# A minibinder against a TetR family regulator

The binder covered a mostly helical surface on a TetR family transcriptional regulator from Mycolicibacterium porcinum, where nonpolar side chains lay beside acidic and basic ones. The structures and binding changes described here all came from computation, and none from experiment.

Target sequence: MPALGVVEPLPPTLRTAMHGWIGFLDEMMIDRITHRDVDVDILVELAATALATALRTAAALDTSITYPSEAVEALESIASA

Starting binder, with 82 residues and three helices: PIREKMRAVKEAARELQRVLLEKIFSGASSEEIRRAVREKAERLRAALRELIPDLEREYDRAGEEGDQEAALERFRRQLREH

This is the structural model for those sequences.
Amino acid sequence: MPALGVVEPLPPTLRTAMHGWIGFLDEMMIDRITHRDVDVDILVELAATALATALRTAAALDTSITYPSEAVEALESIASA
Amino acid sequence: PIREKMRAVKEAARELQRVLLEKIFSGASSEEIRRAVREKAERLRAALRELIPDLEREYDRAGEEGDQEAALERFRRQLREH
């Protein structure tokens, strides 16, 4: 079974998460540029971690697709806090 | 060069998304998923480290002309472009 669904049509929750993350990045960069009171390395880590977490969480929450059981377990072990 | 670096950031984000989904649907273990995500997140971090100082320099340069608000509007547009 090829992983075609991974490449072309995004699950809606993942599409939304990516679009939201772009907005998050936009506001975070503007805040850094204008205030400069949070270290760049902290902001870079925040942005990268937020994207990874949002995508994992969005995939776990999307009910429009069926994930293999191994994927569900992996997502739950990463996304749970 | 700012537009190019913004493109690099967005492409790194898309690559992270693509790899995450590929690992999930190929039946990868949670450890393999974490490793793949960490690797692509490192590429995203590098792209951001290249971009942010350039934005700061351009913002400061625009301040010499009283154009900082316009510079921010350009950054917002360029980030949200395809």

Each mutant was built on the best design so far, called the reference, and compared with it. Edits always refer to the binder.

## The edge of helix 1 and the face of helix 2

Leu20→Met left predicted affinity about the same. Leu20, in helix 1, had no steady partner, whereas methionine reached target Leu55 and Arg56. The added packing brought no evident benefit.

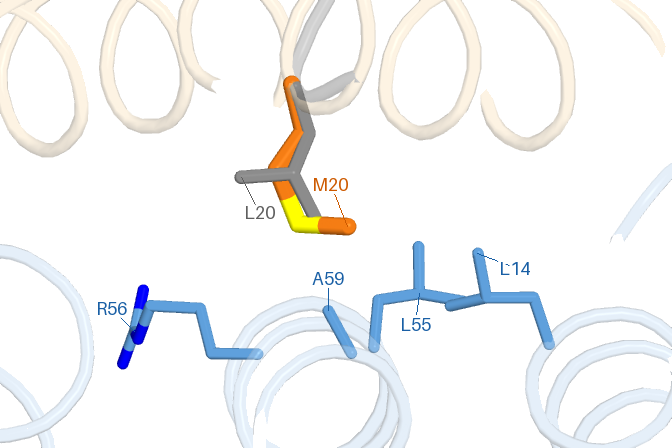
Leu20→Met near target Leu55 and Arg56, with the old side chain gray, the new one orange and target residues blue. In every panel, a dashed line is a polar contact in that particular model; the text counts only contacts that most of the models share.

Predicted affinity was lower with Leu20→Gln/Tyr59→His. Gln20 hydrogen-bonded to the backbone of target Leu55. In helix 2, Tyr59 had rested on target Ile33 and Thr34, while histidine kept Ile33 and hydrogen-bonded to target Arg36. The polar contacts may have been poor compensation for lost packing, though neither edit was tested alone.

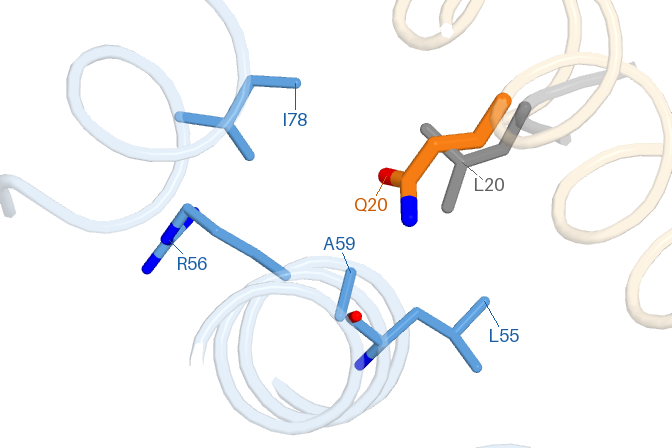
Leu20→Gln beside target Leu55, Arg56 and Ala59.

Leu44→Phe/Leu55→Val, both in helix 2, made little difference to predicted affinity. Phe44 kept leucine's contacts with target Trp21 and Ala48 and added Ala47. Val55 retained target Met29 and added Ile33. Both sites stayed nonpolar, which may explain the tolerance.

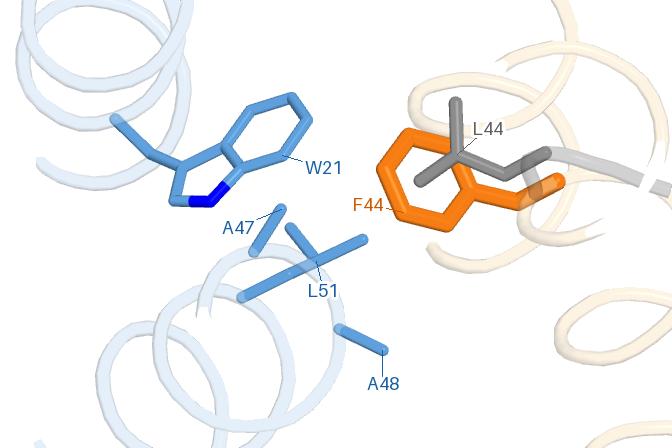
Leu44→Phe beside target Trp21, Ala47 and Ala48.

## Along helices 2 and 3

With Ala41→Leu/Arg80→Phe, predicted affinity held level. Ala41, in helix 2, had no lasting contact, but leucine reached target Ala48 and Ala52. In helix 3, Arg80 had only grazed target Asp26, while phenylalanine lay against Ile22, Gly23 and Asp26. Covering more surface was not enough here.

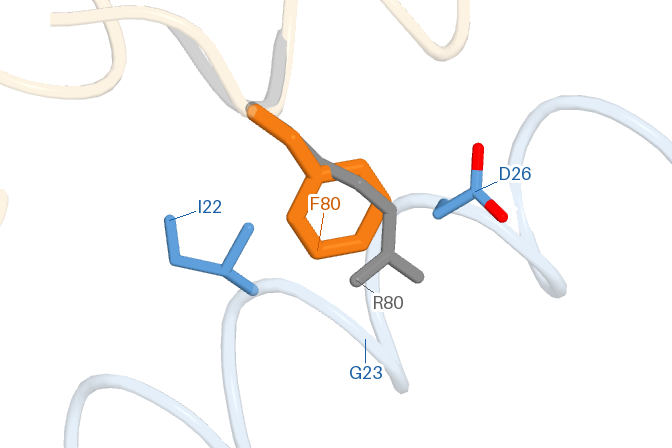
Arg80→Phe beside target Ile22, Gly23 and Asp26.

Arg49→Lys was also neutral for predicted affinity. Lysine kept the positive charge and the packing on target Val44 but lost the salt bridge to target Asp41, suggesting that this bridge contributed little.

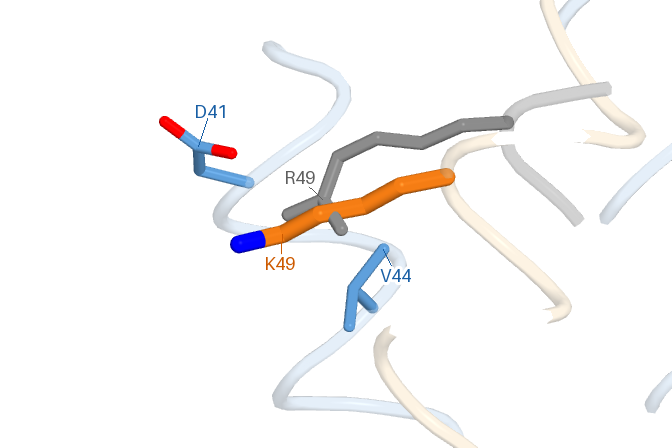
Arg49→Lys near target Asp41 and Val44.

## Helix 1 and helix 3 around target Trp21

Ala13→Trp/Leu20→Arg gave far lower predicted affinity. Ala13 had sat against target Met18 and Trp21. Tryptophan extended to His19, Ile22 and Leu51 as well and hydrogen-bonded to the Met18 backbone. Arg20, replacing a leucine without steady contacts, met target Leu75 and hydrogen-bonded to the Ala71 backbone.

Meanwhile, binder Gln17 lost target Leu10 and Leu55. The bulky ring may have displaced helix 1, or the charge may have suited its nonpolar surroundings poorly.

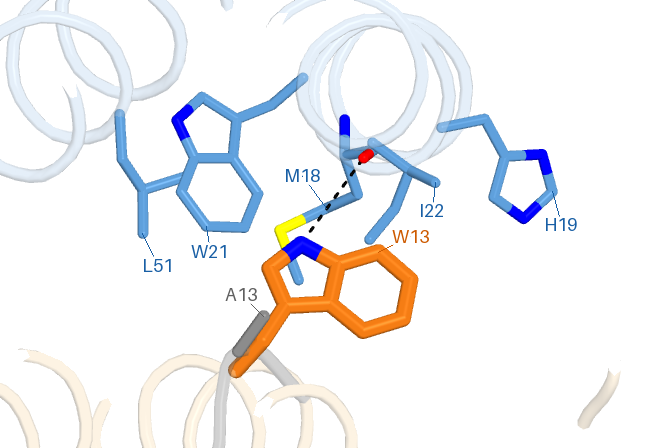
Ala13→Trp among target Met18, His19, Trp21, Ile22 and Leu51.

Leu79→Phe produced no clear change in predicted affinity. The ring kept this helix 3 position on target Asp26 and Met29 and added Ile22 and Leu25, so there appeared to be room for bulk but little reward.

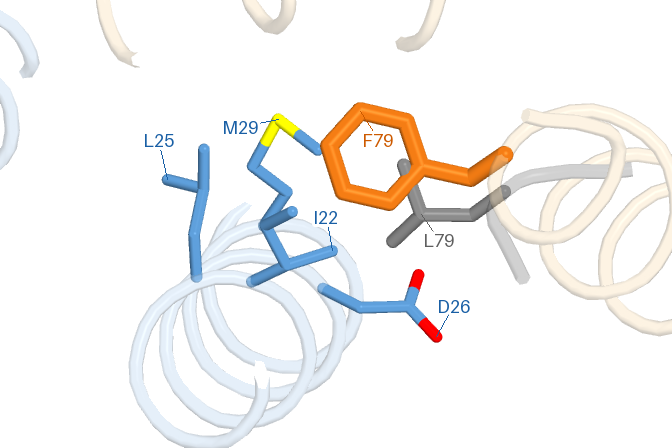
Leu79→Phe beside target Ile22, Leu25, Asp26 and Met29.

## Helix 2 from target Ala48 to Arg36

Predicted affinity stayed much the same with Ala41→Ser. Alanine had no steady partner and serine merely brushed target Ala48, consistent with a peripheral position.

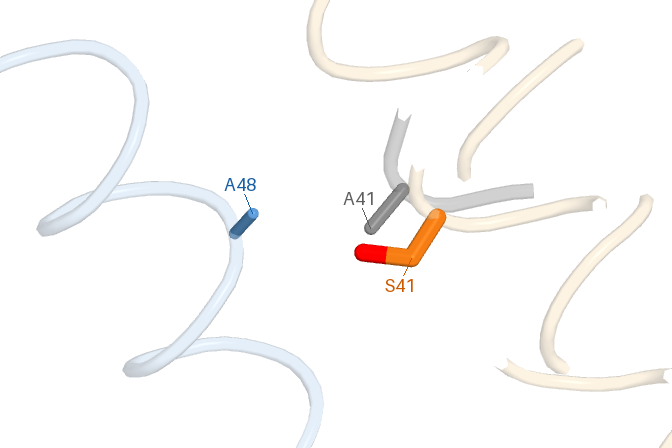
Ala41→Ser near target Ala48.

For Leu55→Phe/Glu56→Lys, predicted affinity was much lower. Phe55 kept target Met29 and added Ile33, as valine had. Glu56 had formed a salt bridge with target Arg32 and lain against Arg36, whereas lysine lost the bridge and put a positive charge near Arg36. Repulsion was a likely cause, although the bulk of Phe55 could have contributed. The starting design remained the reference.

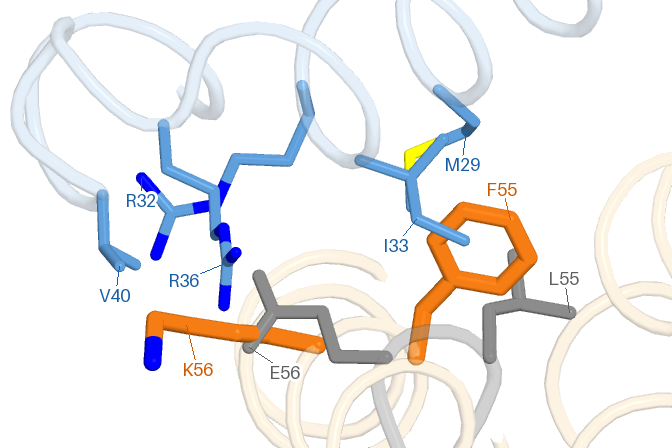
Leu55→Phe/Glu56→Lys among target Met29, Arg32, Ile33 and Arg36.

## Nonpolar positions in helices 1 and 2

Ile24→Leu/Leu48→Val raised predicted affinity and became the reference. Ile24 had packed against target Tyr67 and Ala71, while leucine only skimmed Thr66 and Pro68. Val48, like the leucine before it, touched target Val44.

These local contacts did not explain the gain. Elsewhere in helix 1, binder Met6 gained target Leu25 and binder Leu16 gained target Leu51 and Leu75, so the pair may have let the helices settle differently.

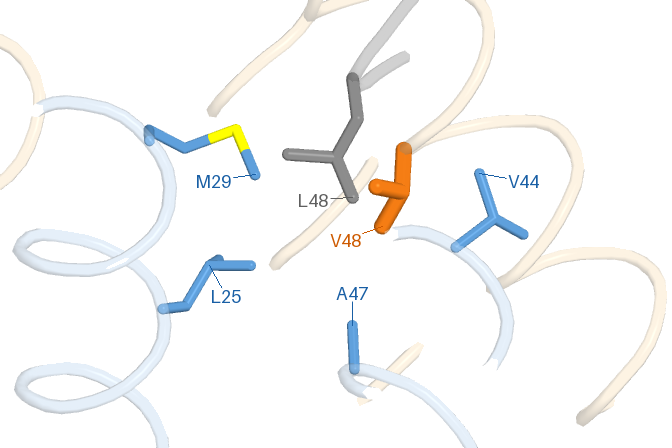
Leu48→Val near target Leu25, Met29, Val44 and Ala47.

Against this reference, Leu21→Tyr/Ala41→Asn had similar predicted affinity. Tyr21 kept leucine's contacts with target Pro11 and Leu14 and added Leu10 in the neighboring loop. Asn41 touched target Ile78, as alanine now did, again suggesting an undemanding site.

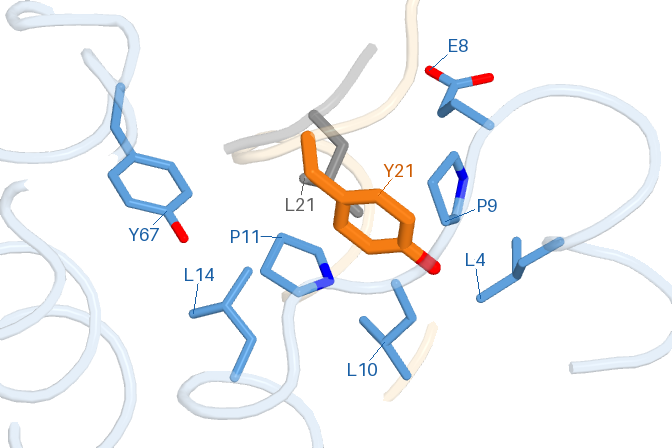
Leu21→Tyr beside target Leu10, Pro11 and Leu14.

## Contacts with target Tyr67 and Ile30

Leu20→Phe/Leu72→Ile scarcely moved predicted affinity. In the current reference, Leu20 lay among target Leu14, Leu55, Ala59, Tyr67 and Leu75. Phenylalanine kept the last two and added Ala71. In helix 3, Ile72 held target Ile30 and Thr34 but gave up Ile33. Somewhat different nonpolar packing seemed to serve equally well.

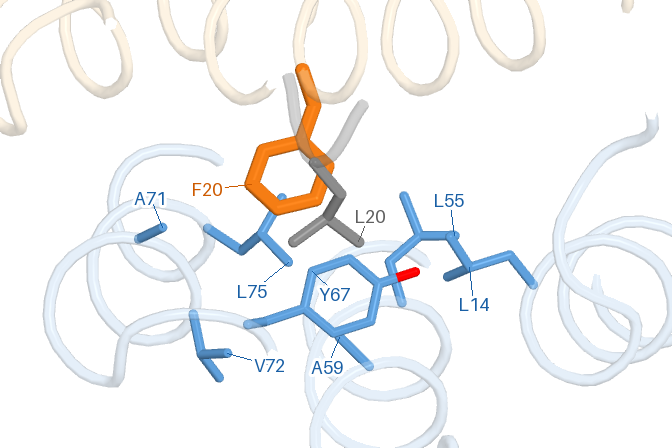
Leu20→Phe near target Leu55, Tyr67, Ala71 and Leu75.

Predicted affinity was essentially unchanged by Arg76→Ile. Isoleucine preserved the packing on target Ile30 but could not form arginine's salt bridge to target Glu27. Binder Arg80 took up that pairing, possibly offsetting the loss.

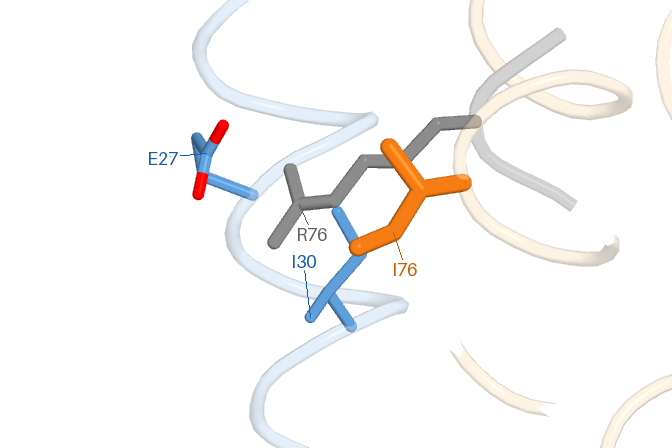
Arg76→Ile near target Glu27 and Ile30.

## The target loops

Leu24→Arg/Asp60→Asn left predicted affinity near that of the reference. Leu24 had only light contact with target Thr66 and Pro68, and arginine found no steady partner. Asn60 replaced aspartate's salt bridge to target Arg36 with a hydrogen bond, so a neutral polar group appeared sufficient there.

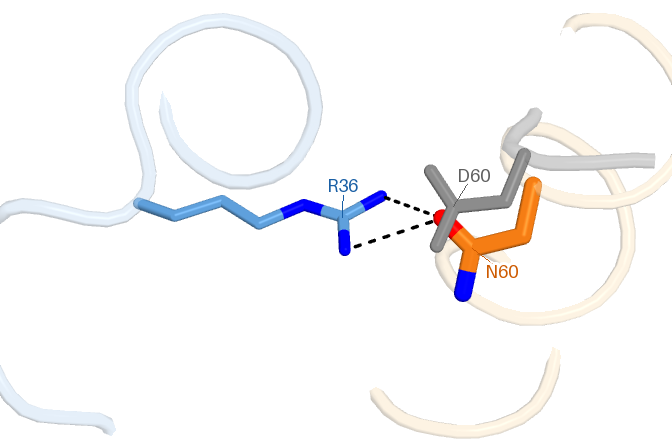
Asp60→Asn beside target Arg36.

## The patch around target Leu55

Leu16→Phe/Leu79→Ile lowered predicted affinity. Leu16, in helix 1, had packed on target Leu51, Leu55 and Leu75. Phenylalanine exchanged Leu75 for Ala52, and nearby binder Leu20 lost target Leu14 and Ala59. Ile79 kept target Asp26 but lost Ile30. The rigid ring may have fitted the leucine patch less well.

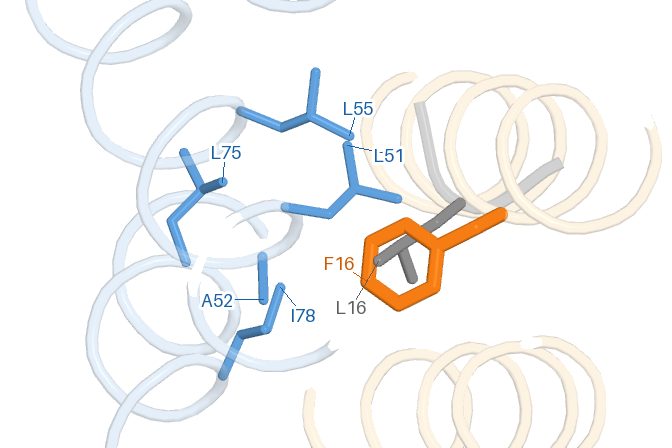
Leu16→Phe near target Leu51, Ala52, Leu55 and Leu75.

With Leu20→Asn/Leu79→Ile, predicted affinity was comparable to the reference. Of leucine's partners, Asn20 kept only target Tyr67, and Ile79 again lost target Ile30. The contacts did not explain why shedding so much packing cost so little. Tolerance of Ile79 here pointed toward Phe16 as the previous mutant's liability, without isolating it.

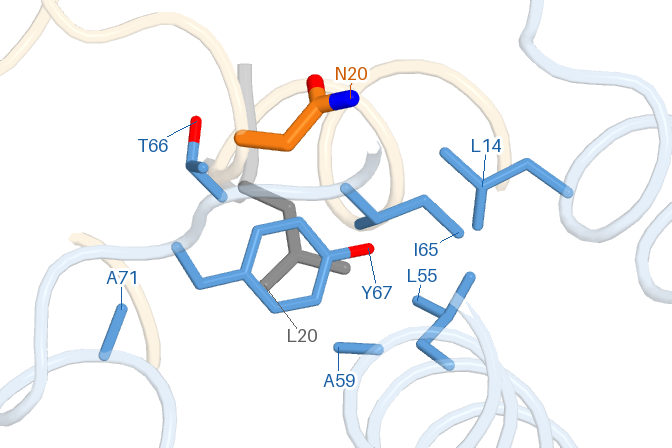
Leu20→Asn near target Leu14, Leu55, Ala59 and Tyr67.

## Helix 2 beside target Arg32

Ile52→Ser gave higher predicted affinity and became the reference. Isoleucine had packed against target Met29 and Val40, whereas serine hydrogen-bonded to target Arg32. The whole binder also shifted: its Val9 gained target Met29, its Lys10 formed a salt bridge with target Asp26, and its Leu16 reached target Trp21. Some contacts went, including that of binder Ala13 with target Met18. The gain belonged to this edit, but could have come from the hydrogen bond, the repositioning allowed by a smaller side chain, or both.

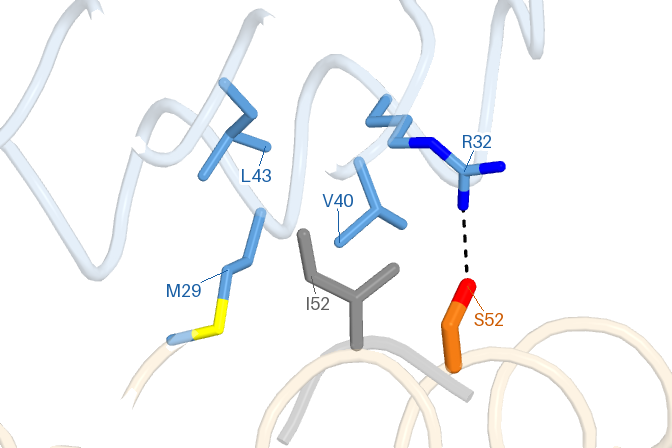
Ile52→Ser near target Met29, Arg32 and Val40.

## The whole interface

The best design carried Ile24→Leu/Leu48→Val/Ile52→Ser. Its predicted affinity was far higher than that of the starting binder, and its interface was modelled with confidence.

Final sequence: PIREKMRAVKEAARELQRVLLEKLFSGASSEEIRRAVREKAERLRAAVRELSPDLEREYDRAGEEGDQEAALERFRRQLREH

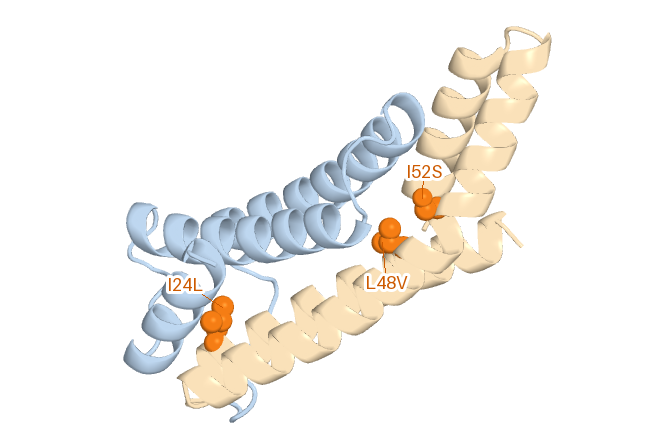
The final complex, with the target pale blue, the binder pale orange and side chains that differ from the start as orange spheres.

In this model, binder Ala13, Leu16, Gln17, Leu20, Leu24 and Phe25 covered the nonpolar surface spanning target Met18, Trp21, Leu51, Leu55, Tyr67 and Leu75. Binder Leu55, Tyr59, Leu72, Phe75 and Leu79 covered the stretch from target Met29 to Thr34. Binder Ser52, Glu56 and Asp60 engaged target Arg32 and Arg36.

The predictions favored serine at binder position 52, acidic Glu56 and a hydrogen-bond acceptor at 60 opposite those arginines. They also favored the Leu24/Val48 pair, with a small residue kept at 13, leucine at 16 and tyrosine at 59. Position 41 accepted varied side chains, and the salt bridges from 49 and 76 appeared dispensable.

The combinations to avoid, on these predictions, were Trp13 with Arg20 and Phe55 with Lys56, followed by Gln20 with His59 and Phe16 with Ile79. Larger side chains often added contacts without raising predicted affinity, so the models favored modest ones that let the helices settle and matched the target's charges.